The target is a bacterial DUF433 domain-containing protein.

Target sequence: MRQVPMRFERITLNPAVATGKACIRDLRFPVSRLLGLLAAGESRESVLKAYPYLEAADIDEALRYAAFLAEDETVELAE

Starting binder sequence: SLVRELNSLRKEIMSNAKEARRRGLSSEKMKEVFAIVGLAFVLVSANKDNPDSQKIKERAHSSLTKAVSSIKGLL

Predicted complex (target, then binder):
């Protein structure tokens, strides 16, 4: 995962946390885990109930971050 | 390979999205498509060394294939 732009204040990169994956704020909760729950069909309400330390704004920013990555033409999966 | 196909599908989606944006078409549908693409890529990347990585790539491929159809439907 490359550098996170400043406009994503709720997303952090810490090489020592979650193997350097992007995480929600200073939590040990990767953005990929949050996005995975939503992709599996969990509602926003269900996620917030299951993880009370998450906020609605965290979900919104994670989705904005996913959309940003989709538009980043330099992002490409390696074999 | 699935990785090459995923990269190709993303490029196709983004090309169609640029054209849809140029035509002034729905931004809400495009936001959904972008989120699907970004989600797929984050999950595949985060699970590169996971024993289930092949299954994760297959699900990503299915999601992006549907996203291609969805964005083309706007045009």
């Amino acid at each position: 995962m490359r550098q996170v732009p400043m406009r994503f204040e709720r997303i952090t990169l810490n090489p020592a946390v979650a193997t350097g994956k992007a995480c929600i704020r200073d939590l040990r909760f990767p953005v990929s885990r949050l996005l995975g729950l939503l992709a599996a069909g969990e509602s926003r309400e269900s996620v917030l109930k299951a993880y009370p330390y998450l906020e609605a704004a965290d979900i919104d920013e994670a989705l904005r971050y996913a959309a940003f990555l989709a538009e980043d033409e330099t992002v490409e999966l390696a074999e | 390979s699935l990785v090459r196909e995923l990269n190709s599908l993303r490029k196709e989606i983004m090309s169609n999205a640029k054209e849809a944006r140029r035509r002034g078409l729905s931004s809400e549908k495009m936001k959904e498509v972008f989120a699907i693409v970004g989600l797929a890529f984050v999950l595949v990347s985060a699970n590169k060394d996971n024993p289930d990585s092949q299954k994760i790539k297959e699900r990503a491929h299915s999601s992006l294939t549907k996203a291609v159809s969805s964005i083309k439907g706007l045009l």

Every structure and outcome described here is a computed prediction, and none rests on a binding measurement.

The first mutant carries A46F, which replaces a methyl group in the binder's second helix with an aromatic ring. The starting design, which serves as the reference, cannot be placed reliably on the target, so its residues have no assignable contacts. The mutant ranks worse and is set aside. Its own placement is also uncertain, so no contact explains the loss.

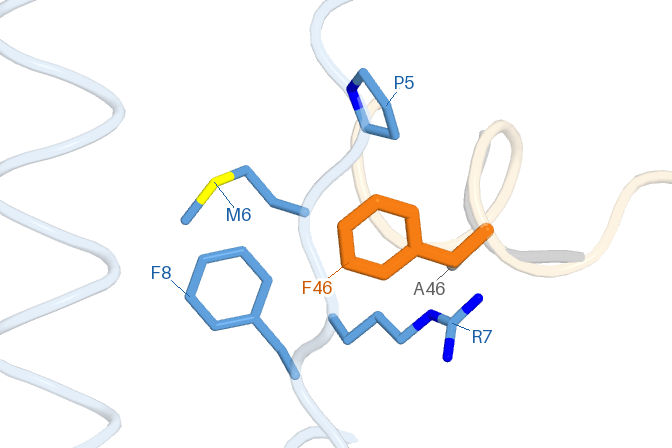
A46F near target P5, M6, R7 and F8, with the old binder laid onto the new pose; close-ups show the old side chain in gray, the new in orange and target residues in blue. Here and below, any dashes link polar atoms that lie close in one sampled model; only those that persist from model to model count as bonds in the text.

The next mutant combines R10K in helix 1 with G38E and L43F in helix 2. Together they are predicted to diminish binding. The edits retain one positive charge, add a negative one and enlarge a hydrophobic side chain, but no dependable complex emerges and their effects cannot be separated.

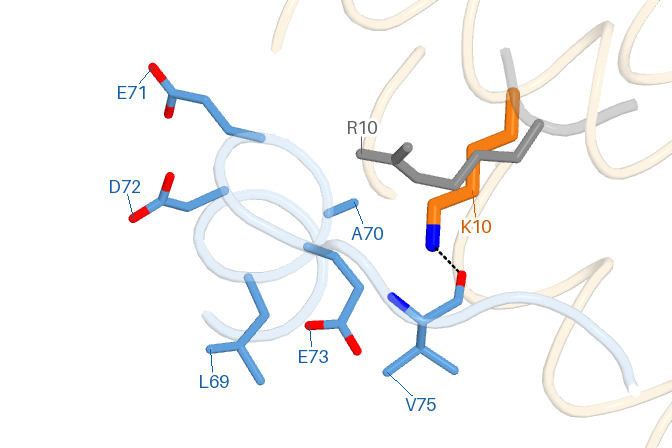
R10K with target L69, A70, E71, D72, E73 and V75.

S1H alters the binder's N-terminal loop, while A35I and V37Y add bulk to helix 2. This mutant comes out behind in the prediction. Where the larger side chains would meet the target is unresolved, and the reference stays as it is.

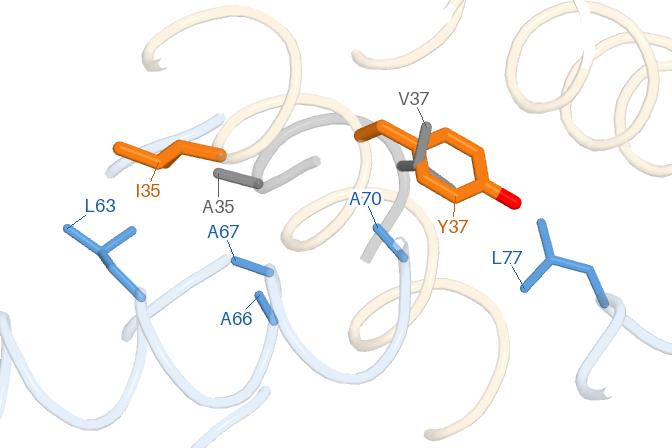
A35I and V37Y with target L63, A66, A67, A70 and L77.

R10Y and M14K move a positive charge one turn along helix 1, and the accompanying F41Y adds a hydroxyl to a ring in helix 2. The result is a predicted loss. With three edits and no trustworthy binding geometry, the cause remains open.

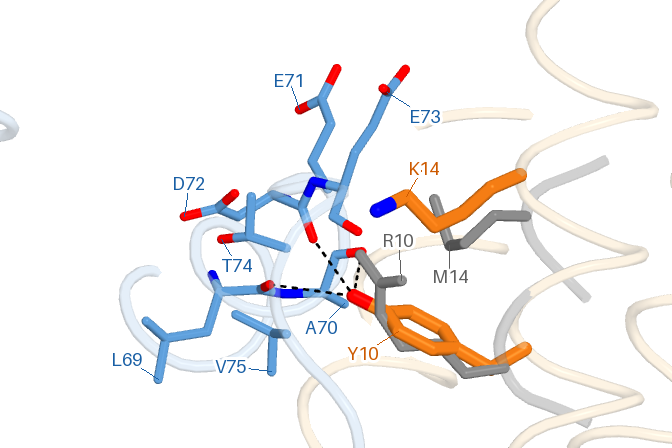
R10Y and M14K alongside the target stretch from L69 to V75.

V44W exchanges a small, branched side chain in helix 2 for the largest aromatic one. It is expected to reduce affinity. The indole may be too bulky for this position, although the model is too uncertain to show a clash.

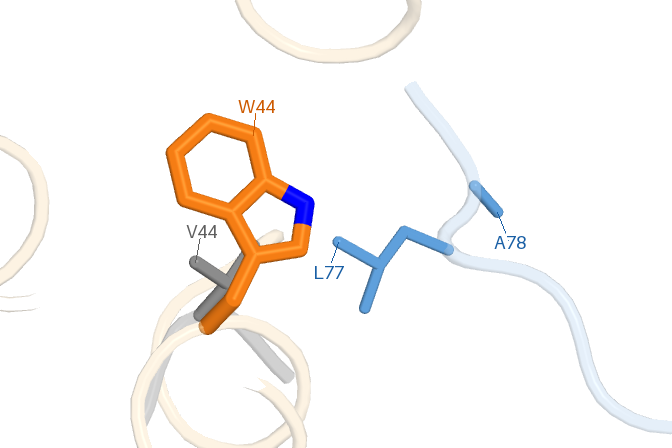
V44W with target L77 and A78.

Another mutant introduces rings through R4H and M14W in helix 1 and L39Y in helix 2. It ranks worse than the reference. The binder again has no settled position on the target, and the loss cannot be traced to any one ring.

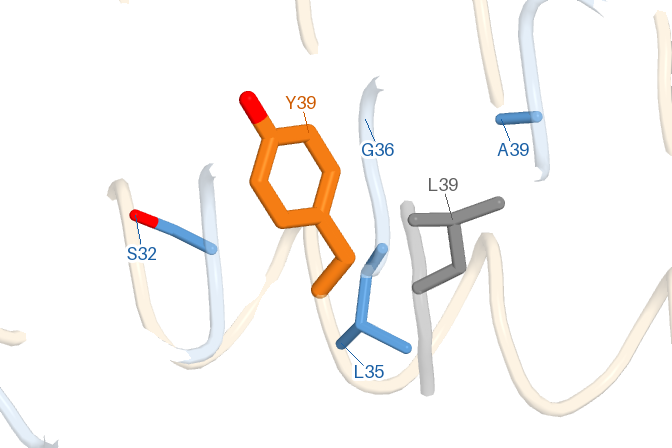
L39Y with target S32, L35, G36 and A39.

R21Q replaces a positively charged side chain in helix 1 with a shorter, neutral amide. The edit is predicted to diminish binding. Removing a positive charge could be unfavorable against a target with many acidic residues, but this is an inference from chemistry alone.

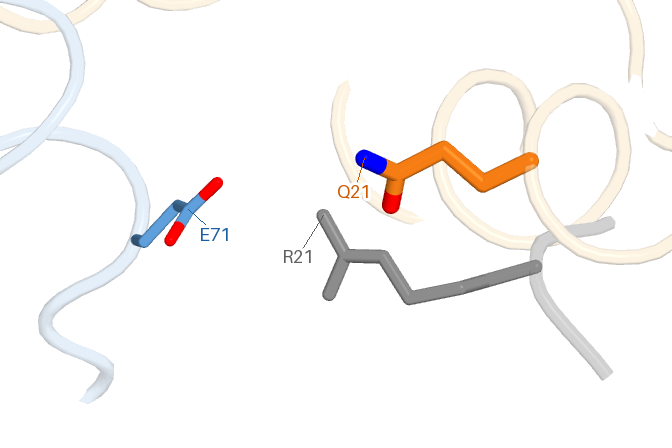
R21Q with target E71.

M14Y puts a rigid phenol in place of a flexible methionine in helix 1. The prediction places this mutant behind the reference, without a reliable interface to explain why. Lysine and tryptophan at this position also appear in losing mutants, which suggests that methionine suits the starting design, though only tyrosine is tested alone.

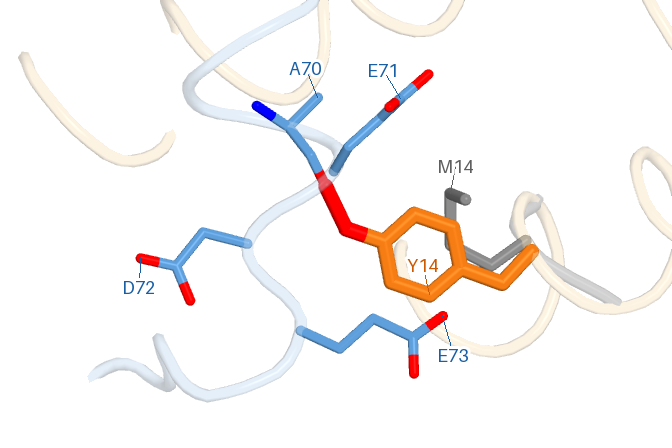
M14Y with target A70, E71, D72 and E73, the old binder laid onto the new pose.

S1K and N7K add positive charges at the binder's N terminus and in helix 1, and G38F adds a ring where helix 2 has no side chain. The combination is expected to reduce affinity. Its contacts are undetermined, but extra positive charge evidently does not guarantee a predicted gain.

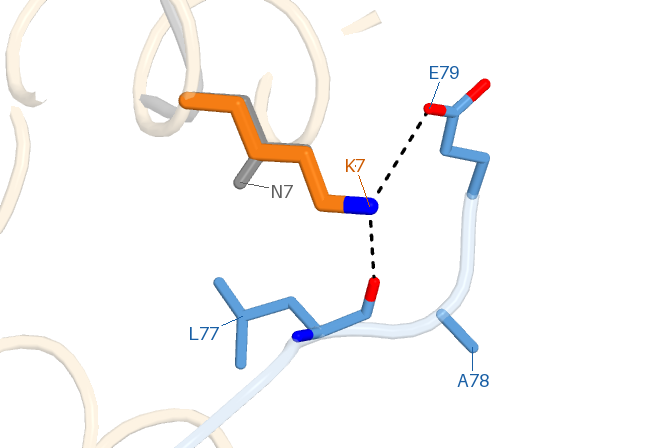
N7K with target L77, A78 and E79, the old binder superimposed on the new pose.

F41V shrinks an aromatic side chain in helix 2 to a small aliphatic one. This gives a predicted loss, and the starting design remains the reference. Valine offers less hydrophobic surface and is less favorable in a helix. Either property could matter, but the uncertain complex cannot distinguish them.

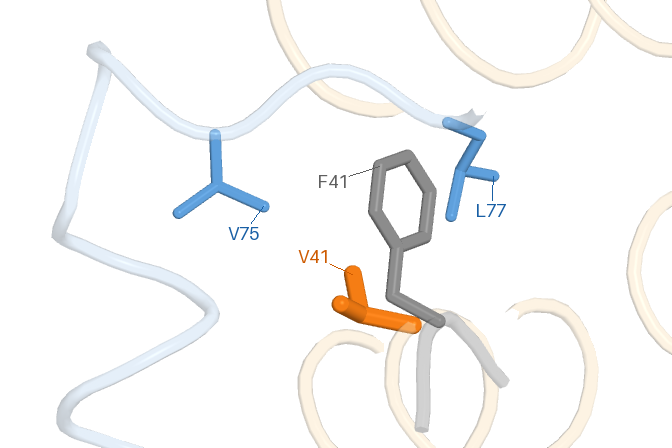
F41V with target V75 and L77.

F34I replaces another phenylalanine of helix 2, likewise without assignable contacts, with a branched aliphatic residue. The mutant ranks better and becomes the reference. The binder now has a credible placement, with its I34 resting against target A67 and E71. A smaller side chain may let helix 2 settle against the target where the ring fits poorly, although the earlier geometry is too uncertain for a direct comparison.

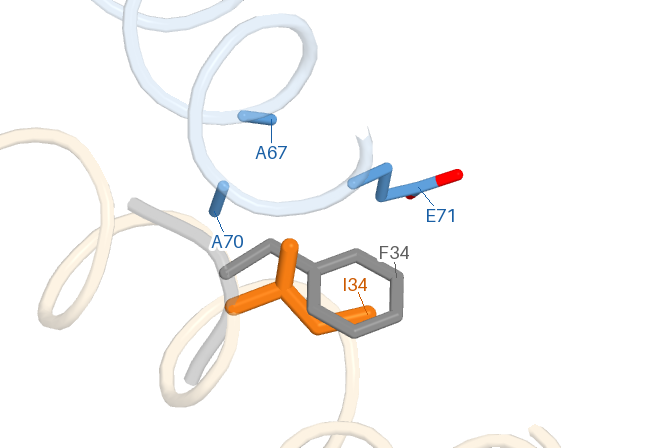
F34I with target A67, A70 and E71.

On this background, A35K lengthens the neighboring residue of helix 2, an alanine that only grazes target A66. The edit is predicted to boost binding greatly and is carried forward with I34. Binder K35 makes only glancing contact with target L63, A66 and A67, so direct packing does not explain the size of the gain. Longer-range attraction between the lysine and the target's acidic residues is one possible contribution.

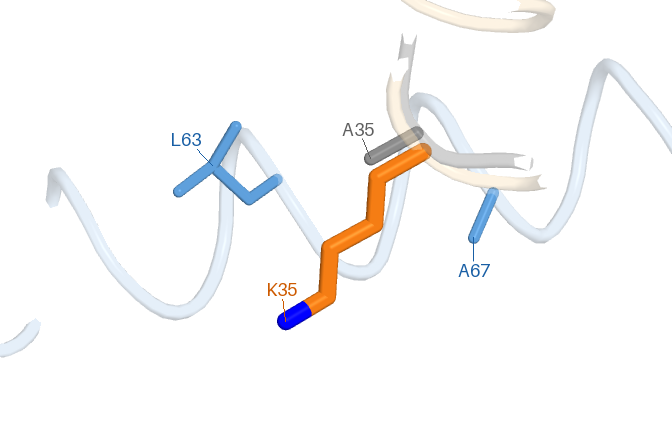
A35K with target L63 and A67.

N47A removes the amide from a helix 2 residue that has no persistent contact with the target. The mutant comes out far behind in the prediction and is not retained. Binder A47 does pack against target L77, but the whole pose shifts. Binder R10 loses its hydrogen bonds to the backbone of target A70 and D72, and binder S1 loses its hydrogen bond to target E79. Meanwhile, binder I34 meets target R64, and binder K35 meets target D60 while also approaching the like charge of target R44. The lost hydrogen bonds and this repulsion probably outweigh the new packing. Even a residue with no steady contact can thus influence how the modelled binder sits.

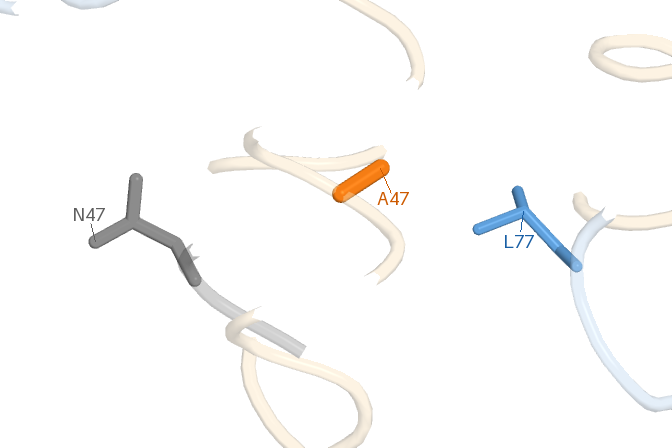
N47A with target L77, the old binder laid onto the new pose.

R10Y is next made alone. In the reference, this helix 1 arginine donates hydrogen bonds to the backbone of target A70, D72 and V75, where a target helix gives way to a loop. The predicted loss is large, and the reference is unchanged. The mutant can no longer be placed with confidence. Arginine can engage several backbone carbonyls at once, which a tyrosine hydroxyl cannot reproduce, so the pose of this reference probably depends on those bonds.

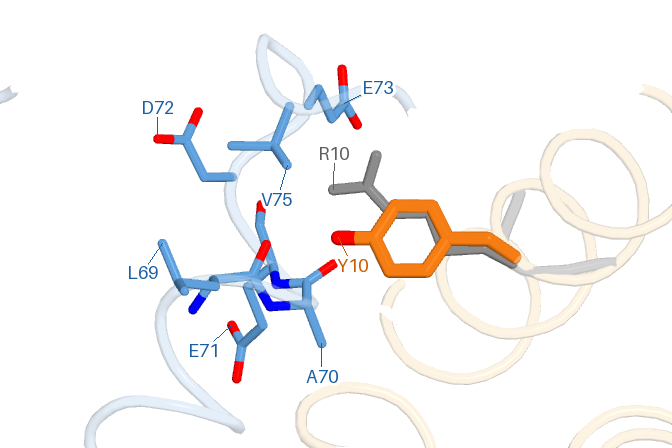
R10Y with target L69, A70, E71, D72, E73 and V75, the mutant laid onto the earlier design's pose.

Another mutant joins R10Y to K35R and L39I in helix 2. In the reference, binder R10 bonds to the target backbone, binder K35 brushes target L63, A66 and A67, and binder L39 lies against target L35. The set is expected to reduce affinity sharply and is discarded. No reliable pose remains. Losing the arginine at position 10 could be sufficient to explain this, so the two conservative edits cannot be judged individually, except that together they fail to compensate.

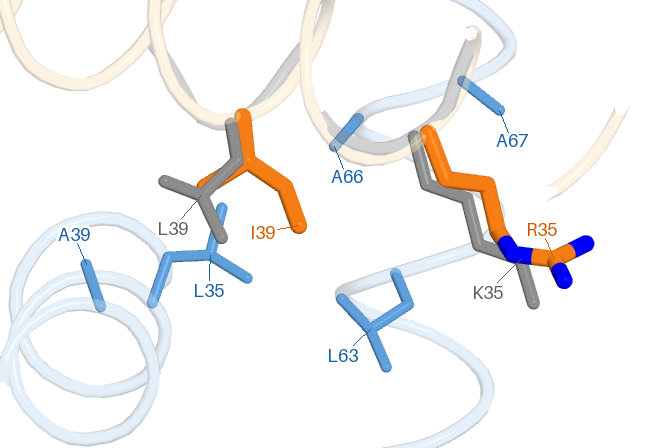
L39I and K35R with target L35, A39, L63, A66 and A67, the mutant laid onto the earlier design's pose.

R10Y is then combined with I34E and S45L in helix 2. Besides the arginine and its backbone bonds, these edits replace an isoleucine packed against target A67 and E71 and a serine that just reaches target L77. The mutant ranks far better and becomes the reference, with all three edits retained.

The binder adopts a shifted pose. Its E34 packs against target R64 and forms a salt bridge with it, its L45 rests on target V75, and its Y10 only skims target A70 and V75. Binder K31 now also meets target R64, while binder K35 packs against target D60 and makes a salt bridge there. In exchange, binder M14 leaves target A70 and E71, and binder R21 loses its salt bridge to target E71. Complementary charges and added hydrophobic contact along helix 2 plausibly support a pose that no longer needs R10. Because R10Y alone is a large predicted loss, the gain appears to require I34E, S45L or both, but no mutant separates them.

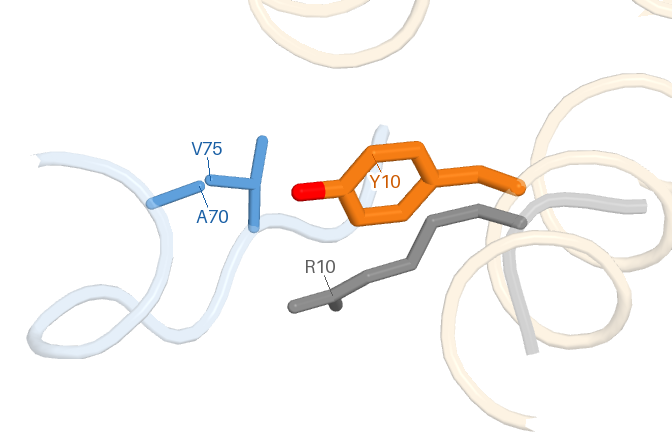
R10Y with target A70 and V75, the old binder laid onto the new pose.

This mutant is the best design overall. It differs from the start by R10Y, F34E, A35K and S45L, comes out far ahead of it in the prediction, and has a confidently modelled interface.

Final binder sequence: SLVRELNSLYKEIMSNAKEARRRGLSSEKMKEVEKIVGLAFVLVLANKDNPDSQKIKERAHSSLTKAVSSIKGLL

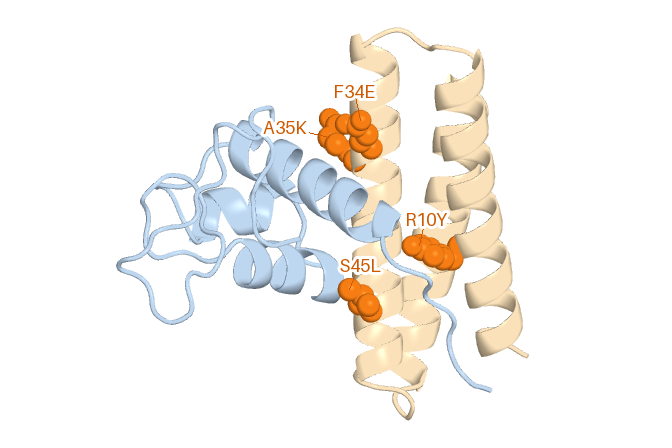
The whole final complex, with the target in pale blue, the binder in pale orange and the side chains that differ from the start as orange spheres.

Against this target, the predictions favor a binder whose second helix presents a charged patch followed by a hydrophobic face. In the patch, a lysine at binder position 35 pairs with target D60, and a glutamate at 34 pairs with target R64, which binder K31 also contacts. The lysine has the clearest support, since it gives a large predicted gain as a single edit. Along the hydrophobic face, binder V37 meets target A67, binder L39 meets target L63, and binder V42 and L43 cover target A39, with V42 also reaching target L35. The ring of binder F41 spans target A66, L69, A70, E73 and V75. Aliphatic side chains at binder positions 44 and 45 engage the target loop around V75 and L77.

The other contacts flank this face. Binder V3, L6, N7 and N47 gather around target L77, with N7 hydrogen bonding to its backbone. Binder R4 forms a salt bridge with target E79, and binder R59 in helix 3 bonds to the backbone of target A40. Most of these roles rest on the modelled structure and are not tested by single edits.

In the backgrounds tested, the predictions argue against large aromatics at binder positions 14, 34, 44 and 46, and against shrinking F41, neutralizing R21 or trimming N47 to alanine. They also favor keeping binder R10 where it holds the target backbone. Tyrosine there accompanies a predicted gain only alongside E34 and L45, in a pose where helix 2 pairs with both D60 and R64 of the target.